Designing an antibody Fv against a DUF559 domain-containing protein

The target, a DUF559 domain-containing protein from Bacillota (possibly one domain of it): MKTYYQNHKDKENLAYAREMRRHMTPEESKLWFGFLKRYPIRFVRQKRIAGYIADFYCAKGKLIIEVDGIHHYTPKQREYDEKRSKVLMDWGYAVFRIDNDWIKNNFYEVCKYIDEMVMERTGIDIRKL

The starting antibody Fv: VH: EVQLVQSGPELKKPGASVKVSCKASGYTFTTSRINWVRQAPGQGLEWMGWISAYSGDTTYADDFKGRFVFSLDTSVSTAYLQISSLKAEDTAVYYCERGLIFDNWGQGTLVTVSS VL: DIQVTQSPSSLSASVGDRVTITCITSTDVGYQLNWYQQKPGKVPKLLISGASLLQPGVPSRFSGSGSGTDFTLTISSLQPEDVATYYCLQKNLFRSTFGQGTKVEIK

Co-folded model of the target and the binder:
């Protein structure tokens, strides 16, 4: 059972996730509407997991995809990202970050890579769906 | 248990060809890529490229475009590395390795190219 | 292709010493860098994935850190069984590059 604090924090994260959907970057929008939205194995946007918000999430593969257009140059940002990744991996999630440039300039290749990630995580040959 | 079992050692003369096999078991072969990695004696690991068992697509590292060809036989869950026009500098251990995030290595295949 | 510069190429240290190995990539690879240990005559063994995730069964004296272009493998207290060559491996979505390797020896 979630505590009062956790329930309140979850409500705030849901509102934030709805706001972020309205403000997707062009690359996030391209990946979602061009590929992930109708993927044969379900993806969702802005999923709250272990207190963090994932850009795209496939529950069947426990696979998180993050679209990353920002270099991690500050020590504080790097420390936060390392902690986040460690928590998610300890819970059994695979976290993959895809650069905006790859989505912009190599979209087909990104989609094929996502196919492989999903198939490796799920063991499902997606052609048979 | 995931296993990658490679073919045995090869002794070849310069100019010949060799085909190294990598037989997979313990997972659905068509869901992963197979990477190939070279290690010359006393040297470091070199990523050669991969072949997707899902799509048949290949990617070769720049230094391995040409004489090195990856292929598959999905009916026996096996990946192959073929090296043509063998040179002495091709003497190395060749490893196959599964996937993007898995650490499943074949035992390695020593290919020796000597006059 | 992404270039990876691993340093040092070799080192010699005493049992109990702290050992640090670095990898620097030519472009930002986020957290997509793995560390491998290869003992003589053995296949490589994955120690750390995603820059910092310690693999099951790997002693806690091993740790990884970094993101972007600068990555570090640390052995907090070197043990005799840690004599090996260590490699980083980075990925640029579809392509990979090994560092040149670091041979670790006991004095």
């Amino acid at each position: 059972m979630k505590t009062y604090y956790q329930n309140h924090k979850d409500k705030e994260n849901l509102a934030y996730a709805r706001e972020m959907r309205r403000h997707m970057t062009p690359e996030e929008s391209k990946l979602w509407f061009g590929f992930l939205k109708r993927y044969p194995i379900r993806f969702v946007r802005q999923k709250r997991i272990a207190g963090y918000i994932a850009d795209f999430y496939c529950a069947k593969g426990k696979l998180i995809i993050e679209v990353d257009g920002i270099h991690h140059y500050t020590p504080k940002q790097r420390e936060y990202d390392e902690k986040r990744s460690k928590v998610l991996m300890d819970w059994g999630y695979a976290v993959f970050r895809i650069d905006n440039d790859w989505i912009k300039n190599n979209f087909y290749e990104v989609c094929k890579y996502i196919d492989e990630m999903v198939m490796e995580r799920t063991g499902i040959d997606i052609r048979k769906l | 248990e995931v296993q990658l079992v490679q073919s045995g050692p090869e002794l070849k003369k310069p100019g010949a060809s060799v085909k190294v096999s990598c037989k997979a078991s313990g997972y659905t072969f068509t869901t992963s890529r197979i990477n190939w990695v070279r290690q010359a004696p006393g040297q470091g690991l070199e990523w050669m490229g991969w072949i997707s068992a899902y799509s048949g697509d290949t990617t070769y590292a720049d230094d391995f475009k040409g004489r090195f060809v990856f292929s598959l036989d999905t009916s026996v869950s096996t990946a192959y590395l073929q090296i043509s026009s063998l040179k002495a500098e091709d003497t190395a251990v060749y490893y196959c390795e599964r996937g993007l995030i898995f650490d499943n290595w074949g035992q390695g295949t020593l290919v020796t190219v000597s006059s | 292709d992404i270039q990876v510069t691993q340093s040092p190429s070799s080192l010699s240290a005493s049992v109990g010493d702290r050992v640090t190995i670095t990898c620097i990539t030519s472009t930002d690879v986020g957290y997509q860098l793995n560390w491998y240990q290869q003992k003589p005559g053995k296949v490589p063994k994955l120690l750390i994935s995603g820059a910092s995730l310690l693999q099951p069964g790997v002693p806690s004296r091993f740790s990884g850190s970094g993101s972007g272009t600068d990555f570090t493998l640390t052995i907090s207290s070197l043990q005799p069984e840690d004599v090996a060559t260590y490699y980083c491996l980075q990925k640029n979505l579809f392509r990979s590059t090994f560092g040149q390797g670091t041979k670790v020896e006991i004095k």

The site spans a target helix bearing D81, E82 and M89, a strand from A94 to R97, a helical surface including W102 and E109 to R121, and a loop with D125 and R127. The heavy chain starts mainly against K112 to R127, and the light chain reaches from H71 to Y113. Residues labelled heavy-chain or light-chain are the antibody's, numbered sequentially along each chain; their contact partners are the target's.

All structures and binding effects here come from prediction, and none from measurement. Each variant is compared with the parent sequence, the best design up to that point.

1. Q: What does heavy-chain Y54->S do in CDR-H2?
A: The modelled interface is about as good as before, and the parent sequence stays. Tyrosine packs on M119 and R127 and has a backbone hydrogen bond to R127, whereas serine only grazes R127. The ring seems dispensable at this stage, although the contacts do not show what offsets its loss.

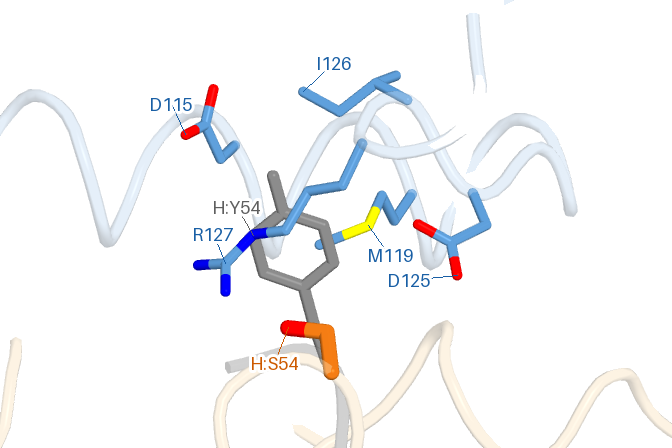
Heavy-chain Y54->S near M119 and R127, with the old side chain gray, the new one orange and target residues blue. These views use one predicted model apiece and draw its polar contacts as dashes; the text counts only contacts that most of the models share.

2. Q: How does heavy-chain Y54->D compare?
A: The calculation disfavors it. Aspartate forms a salt bridge with R127 but gives up the M119 packing and the backbone hydrogen bond, and heavy-chain L100 stops packing on E120. Since serine loses the same local contacts harmlessly, the charge may be the problem, perhaps because D115 and D125 lie nearby.

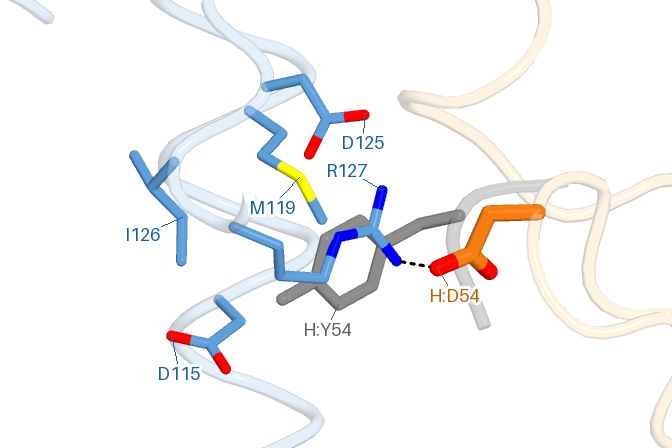
Heavy-chain Y54->D with target D115, M119, D125 and R127.

3. Q: And the opposite charge, heavy-chain Y54->K?
A: This is expected to reduce affinity greatly. The variant cannot be placed reliably on the target, so no new contacts can be set against tyrosine's with M119 and R127. Repulsion from R127 is conceivable, but the aspartate result suggests that either charge sits badly here.

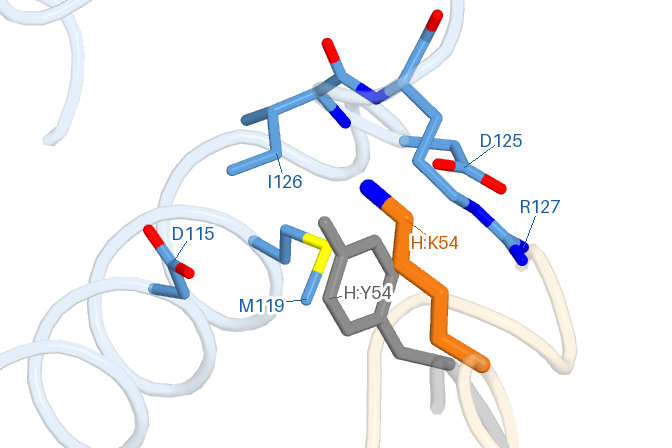
Heavy-chain Y54->K, overlaid on the parent sequence's pose, near target M119, D125 and R127.

4. Q: What follows from heavy-chain R33->H in CDR-H1?
A: Predicted affinity hardly moves, and arginine is retained. Its packing and salt bridge with E116 give way to faint histidine contacts with E116 and E120. A new backbone hydrogen bond between heavy-chain T31 and E120, along with light-chain Q32 packing on W102, may compensate.

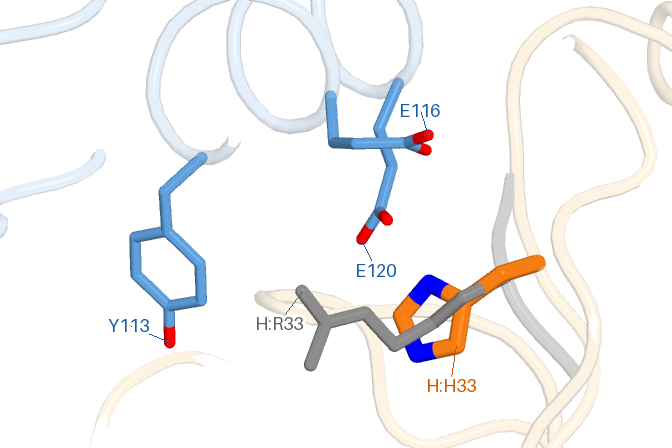
Heavy-chain R33->H beside target Y113, E116 and E120.

5. Q: What is the effect of heavy-chain I101->E in CDR-H3?
A: The modelled interface improves, and this variant becomes the parent sequence. Isoleucine only brushes A94, E120 and R121, and glutamate makes no persistent target contact, so the contacts do not explain the gain. A polar side chain may simply suit a poorly buried position.

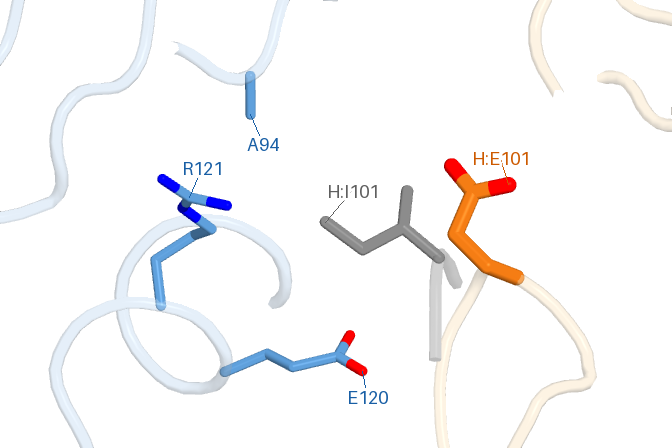
Heavy-chain I101->E near target A94, E120 and R121.

6. Q: How does light-chain G50->F in CDR-L2 fare?
A: It is favored by the calculation and carried forward. Glycine has no lasting contact, while phenylalanine packs on M89 and F96. The ring probably covers a hydrophobic patch that glycine leaves open, outweighing the loss of light-chain N92 packing on W102.

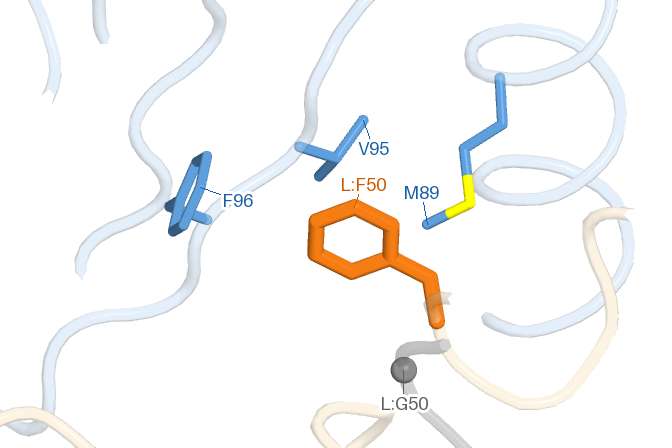
Light-chain G50->F with target M89, V95 and F96.

7. Q: What happens with light-chain L93->M in CDR-L3?
A: The replacement is expected to enhance affinity and joins the parent sequence. Leucine packs on V110 and Y113; methionine keeps both and adds W102, plausibly because its longer, flexible chain fits against the indole. Heavy-chain E101 also gains a salt bridge with R121, though it comes close to the like-charged E120, so the benefit may not be wholly local.

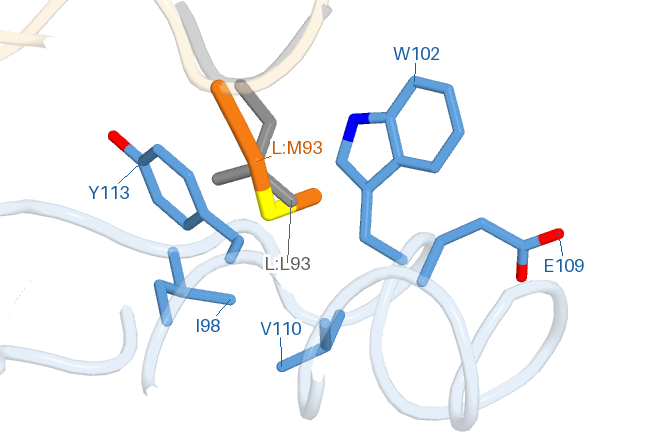
Light-chain L93->M among target W102, V110 and Y113.

8. Q: What does light-chain Y31->T do in CDR-L1?
A: The calculation shows no clear preference, so tyrosine stays. Packing on S85 and M89 is exchanged for a threonine hydrogen bond to D68, and the antibody shifts on the target. Heavy-chain T30 loses its hydrogen bonds to R127 while heavy-chain Y54 gains one, suggesting that the losses and gains roughly cancel.

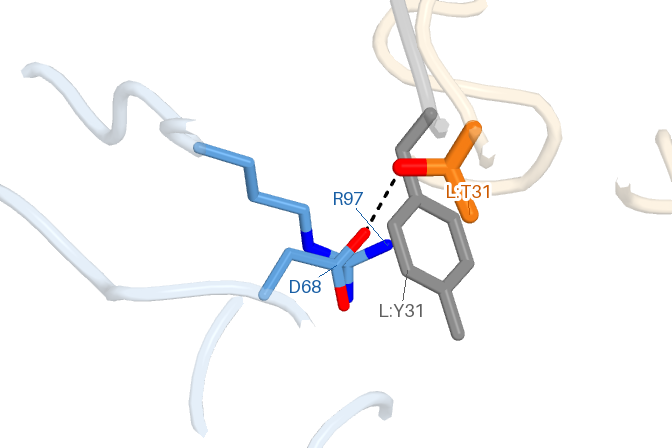
Light-chain Y31->T near target D68 and R97, with the parent sequence overlaid on the variant's pose.

9. Q: What comes of heavy-chain Y54->W?
A: The modelled interface deteriorates. In the current parent sequence, tyrosine packs on K112, D115, E116, M119 and R127 and hydrogen-bonds to D115. Tryptophan keeps only the M119 and R127 packing, while hydrogen-bonding to D125 and, through the backbone, R127. The pose moves and heavy-chain T30 loses its bonds to R127, so the larger ring may not fit where tyrosine sits.

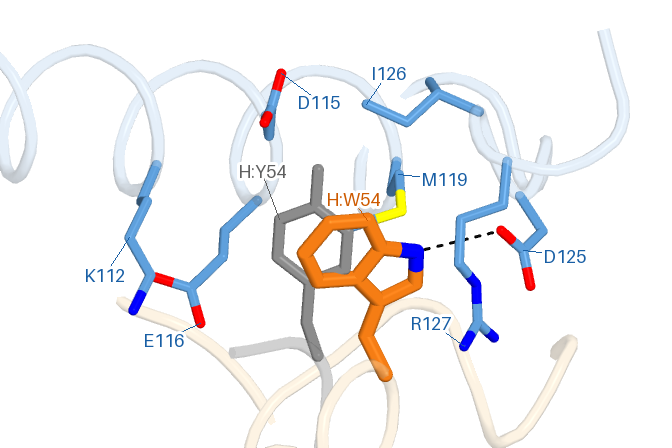
Heavy-chain Y54->W with target K112, D115, E116, M119, D125 and R127.

10. Q: What if heavy-chain E101->I restores the starting residue?
A: The calculation strongly disfavors it. Isoleucine packs on F96 and removes the like-charge approach to E120, but the salt bridge with R121 disappears. The pose shifts, costing the hydrogen bonds from heavy-chain T30 to R127 and heavy-chain S52 to E116. Glutamate may now help hold the antibody's orientation, although its earlier advantage came without that bridge.

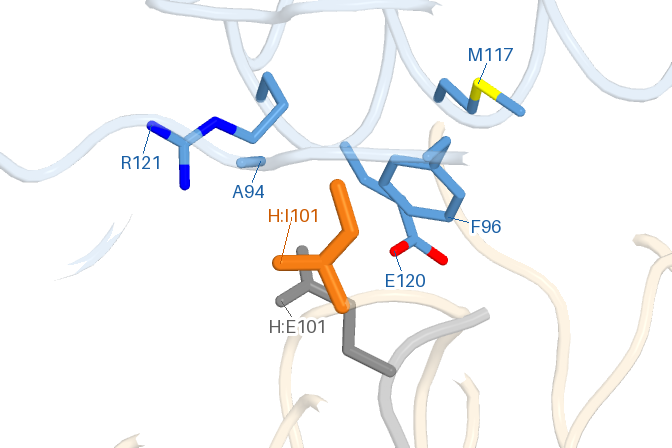
Heavy-chain E101->I near target F96, E120 and R121.

11. Q: How does heavy-chain T31->S in CDR-H1 turn out?
A: Predicted affinity is essentially unchanged, and the parent sequence stands. Threonine packs on M119 and D125, and serine on M119 alone. The extra methyl group and the D125 contact apparently contribute little.

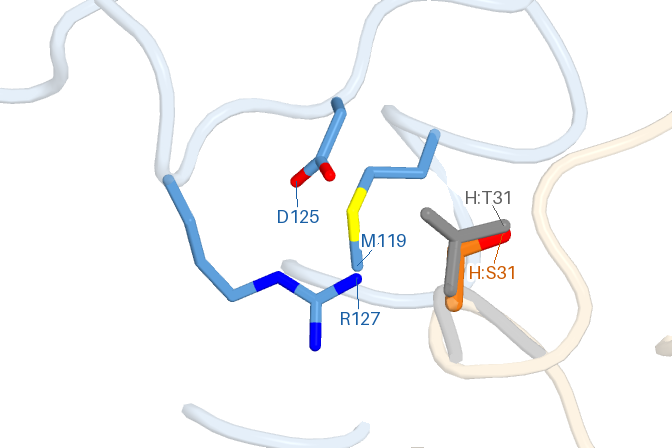
Heavy-chain T31->S beside target M119, D125 and R127.

12. Q: What is the result of heavy-chain G99->K in CDR-H3?
A: It is expected to reduce affinity. Glycine scarcely meets E120; lysine packs on it but forms no salt bridge. Meanwhile heavy-chain L100 loses its E116 packing and heavy-chain E101 its bridge to R121. A long side chain here probably disturbs its neighbors in the loop.

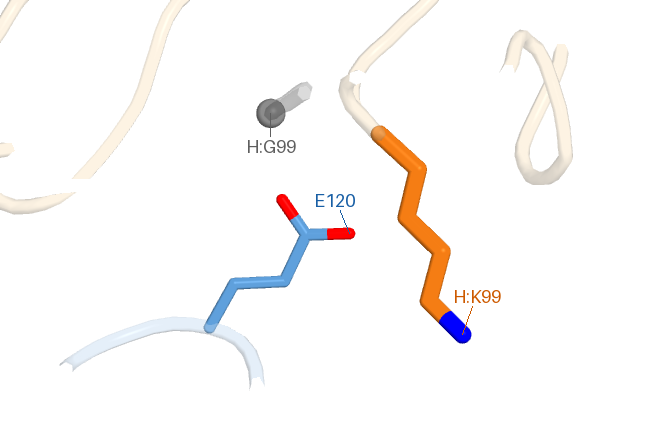
Heavy-chain G99->K next to target E120.

13. Q: How is light-chain F50->V judged?
A: It is disfavored by the calculation. Phenylalanine now lies against M89, A94, V95 and F96, whereas valine makes only a glancing contact with V95. Together with the glycine result, this suggests that the patch needs reach and surface area as well as hydrophobicity.

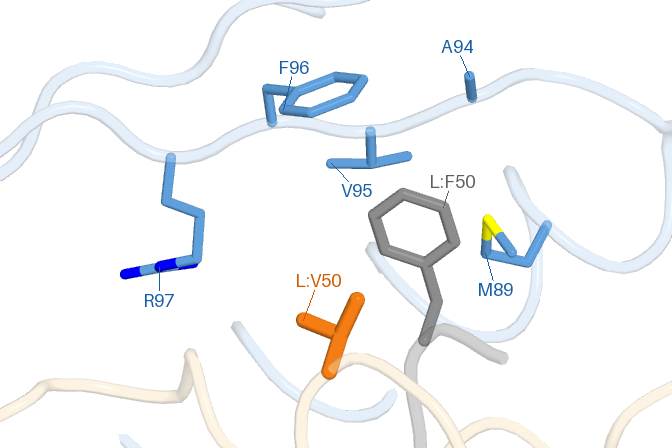
Light-chain F50->V with target M89, A94, V95 and F96.

14. Q: What does heavy-chain T31->Y bring?
A: The modelled interface neither improves nor deteriorates appreciably, so threonine remains. Tyrosine keeps the M119 and D125 packing, adds G123 and I124, and hydrogen-bonds to the backbone of G123 and D125. However, heavy-chain T30 loses its backbone bond to R127 and heavy-chain S55 leaves K112. These losses may offset the added contacts.

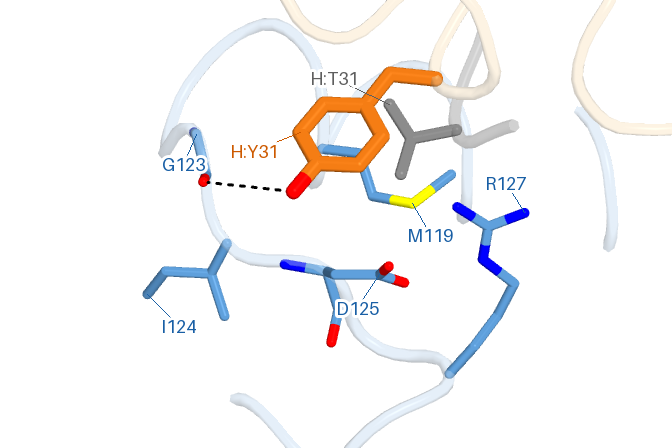
Heavy-chain T31->Y along target M119, G123, I124 and D125.

15. Q: What happens with light-chain L53->F in CDR-L2?
A: The modelled interface deteriorates. Leucine packs on M89, and phenylalanine adds D90, an acidic partner poorly suited to a nonpolar ring. Light-chain Y31 loses M89, and heavy-chain Y54 and S55 lose K112. Despite new light-chain hydrogen bonds to the target backbone, the bulk seems to unsettle existing packing.

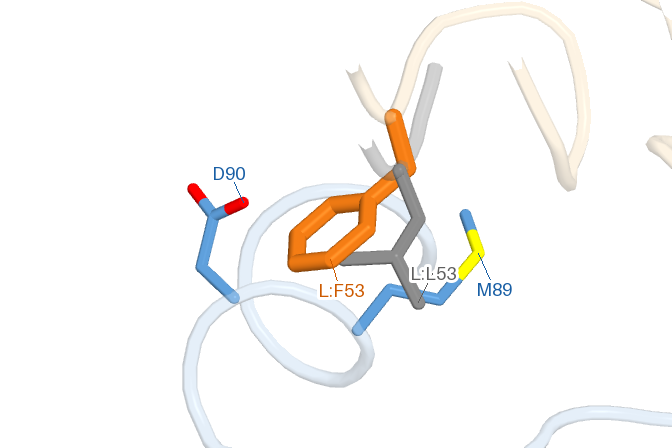
Light-chain L53->F beside target M89 and D90.

16. Q: How does light-chain Y31->R perform?
A: Expected affinity stays about level, and the replacement is not kept. Arginine trades tyrosine's packing on S85 and M89 for a salt bridge with E66, but also approaches the positive R84. Elsewhere the light chain gains contacts with R97 while the bridge from heavy-chain E101 to R121 is lost. As with threonine, the changes appear to balance.

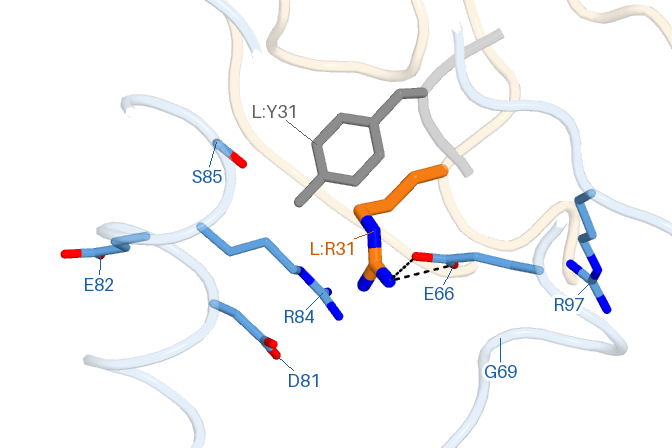
Light-chain Y31->R among target E66, R84, S85 and R97.

17. Q: What does heavy-chain L100->V do in CDR-H3?
A: The calculation rates the two about equally, and leucine stays. Both pack on Y113 and M117 and have a backbone hydrogen bond to E120, but valine touches F96 in place of E116. The shared hydrophobic and backbone contacts probably matter more than side-chain length.

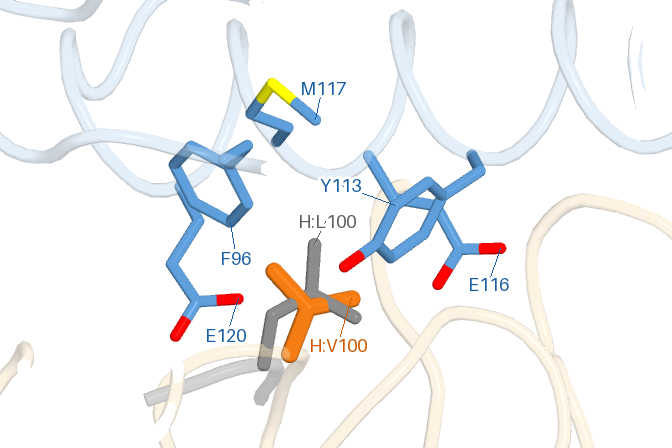
Heavy-chain L100->V with target F96, Y113, E116, M117 and E120.

The best design overall is variant 7, which carries heavy-chain I101->E, light-chain G50->F and light-chain L93->M. The calculation favors it by a wide margin over the start and models its interface with confidence.

Its sequence: VH: EVQLVQSGPELKKPGASVKVSCKASGYTFTTSRINWVRQAPGQGLEWMGWISAYSGDTTYADDFKGRFVFSLDTSVSTAYLQISSLKAEDTAVYYCERGLEFDNWGQGTLVTVSS VL: DIQVTQSPSSLSASVGDRVTITCITSTDVGYQLNWYQQKPGKVPKLLISFASLLQPGVPSRFSGSGSGTDFTLTISSLQPEDVATYYCLQKNMFRSTFGQGTKVEIK

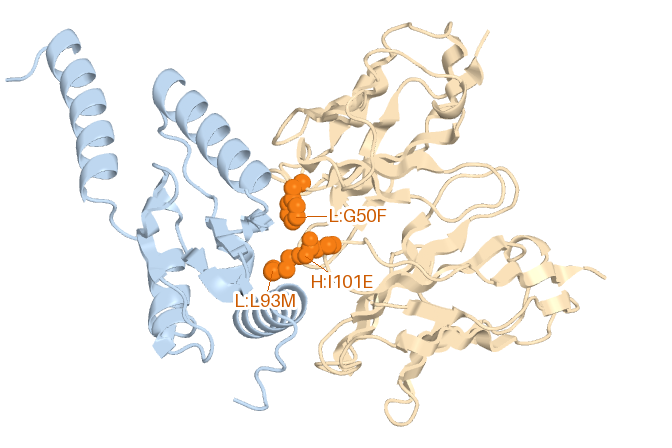
The whole final complex, with the target pale blue, the antibody pale orange and the side chains that differ from the start as orange spheres.

What does this target want from a binder? The predictions favor hydrophobic cover on two patches: a large ring at light-chain 50 over M89 and A94 to F96, and methionine at light-chain 93 against W102, V110 and Y113. Between them, heavy-chain 100 can be leucine or valine, resting on Y113 and M117. Heavy-chain 101 is better as glutamate than isoleucine, and in the final model it pairs with R121.

Heavy-chain Y54 lies along the helix from K112 to M119, where tyrosine suits the predictions, although serine is tolerated in the starting design. Heavy-chain T30 bonds to R127, heavy-chain D57 pairs with K112, and light-chain F94 packs on W102, but their importance is untested. Heavy-chain 31 and 33 and light-chain 31 accept the replacements tried without predicted gain.

The calculations argue against a charge or tryptophan at heavy-chain 54, lysine at heavy-chain 99, a small side chain at light-chain 50 and phenylalanine at light-chain 53. They favor a new contact mainly when the rest of the interface stays in place.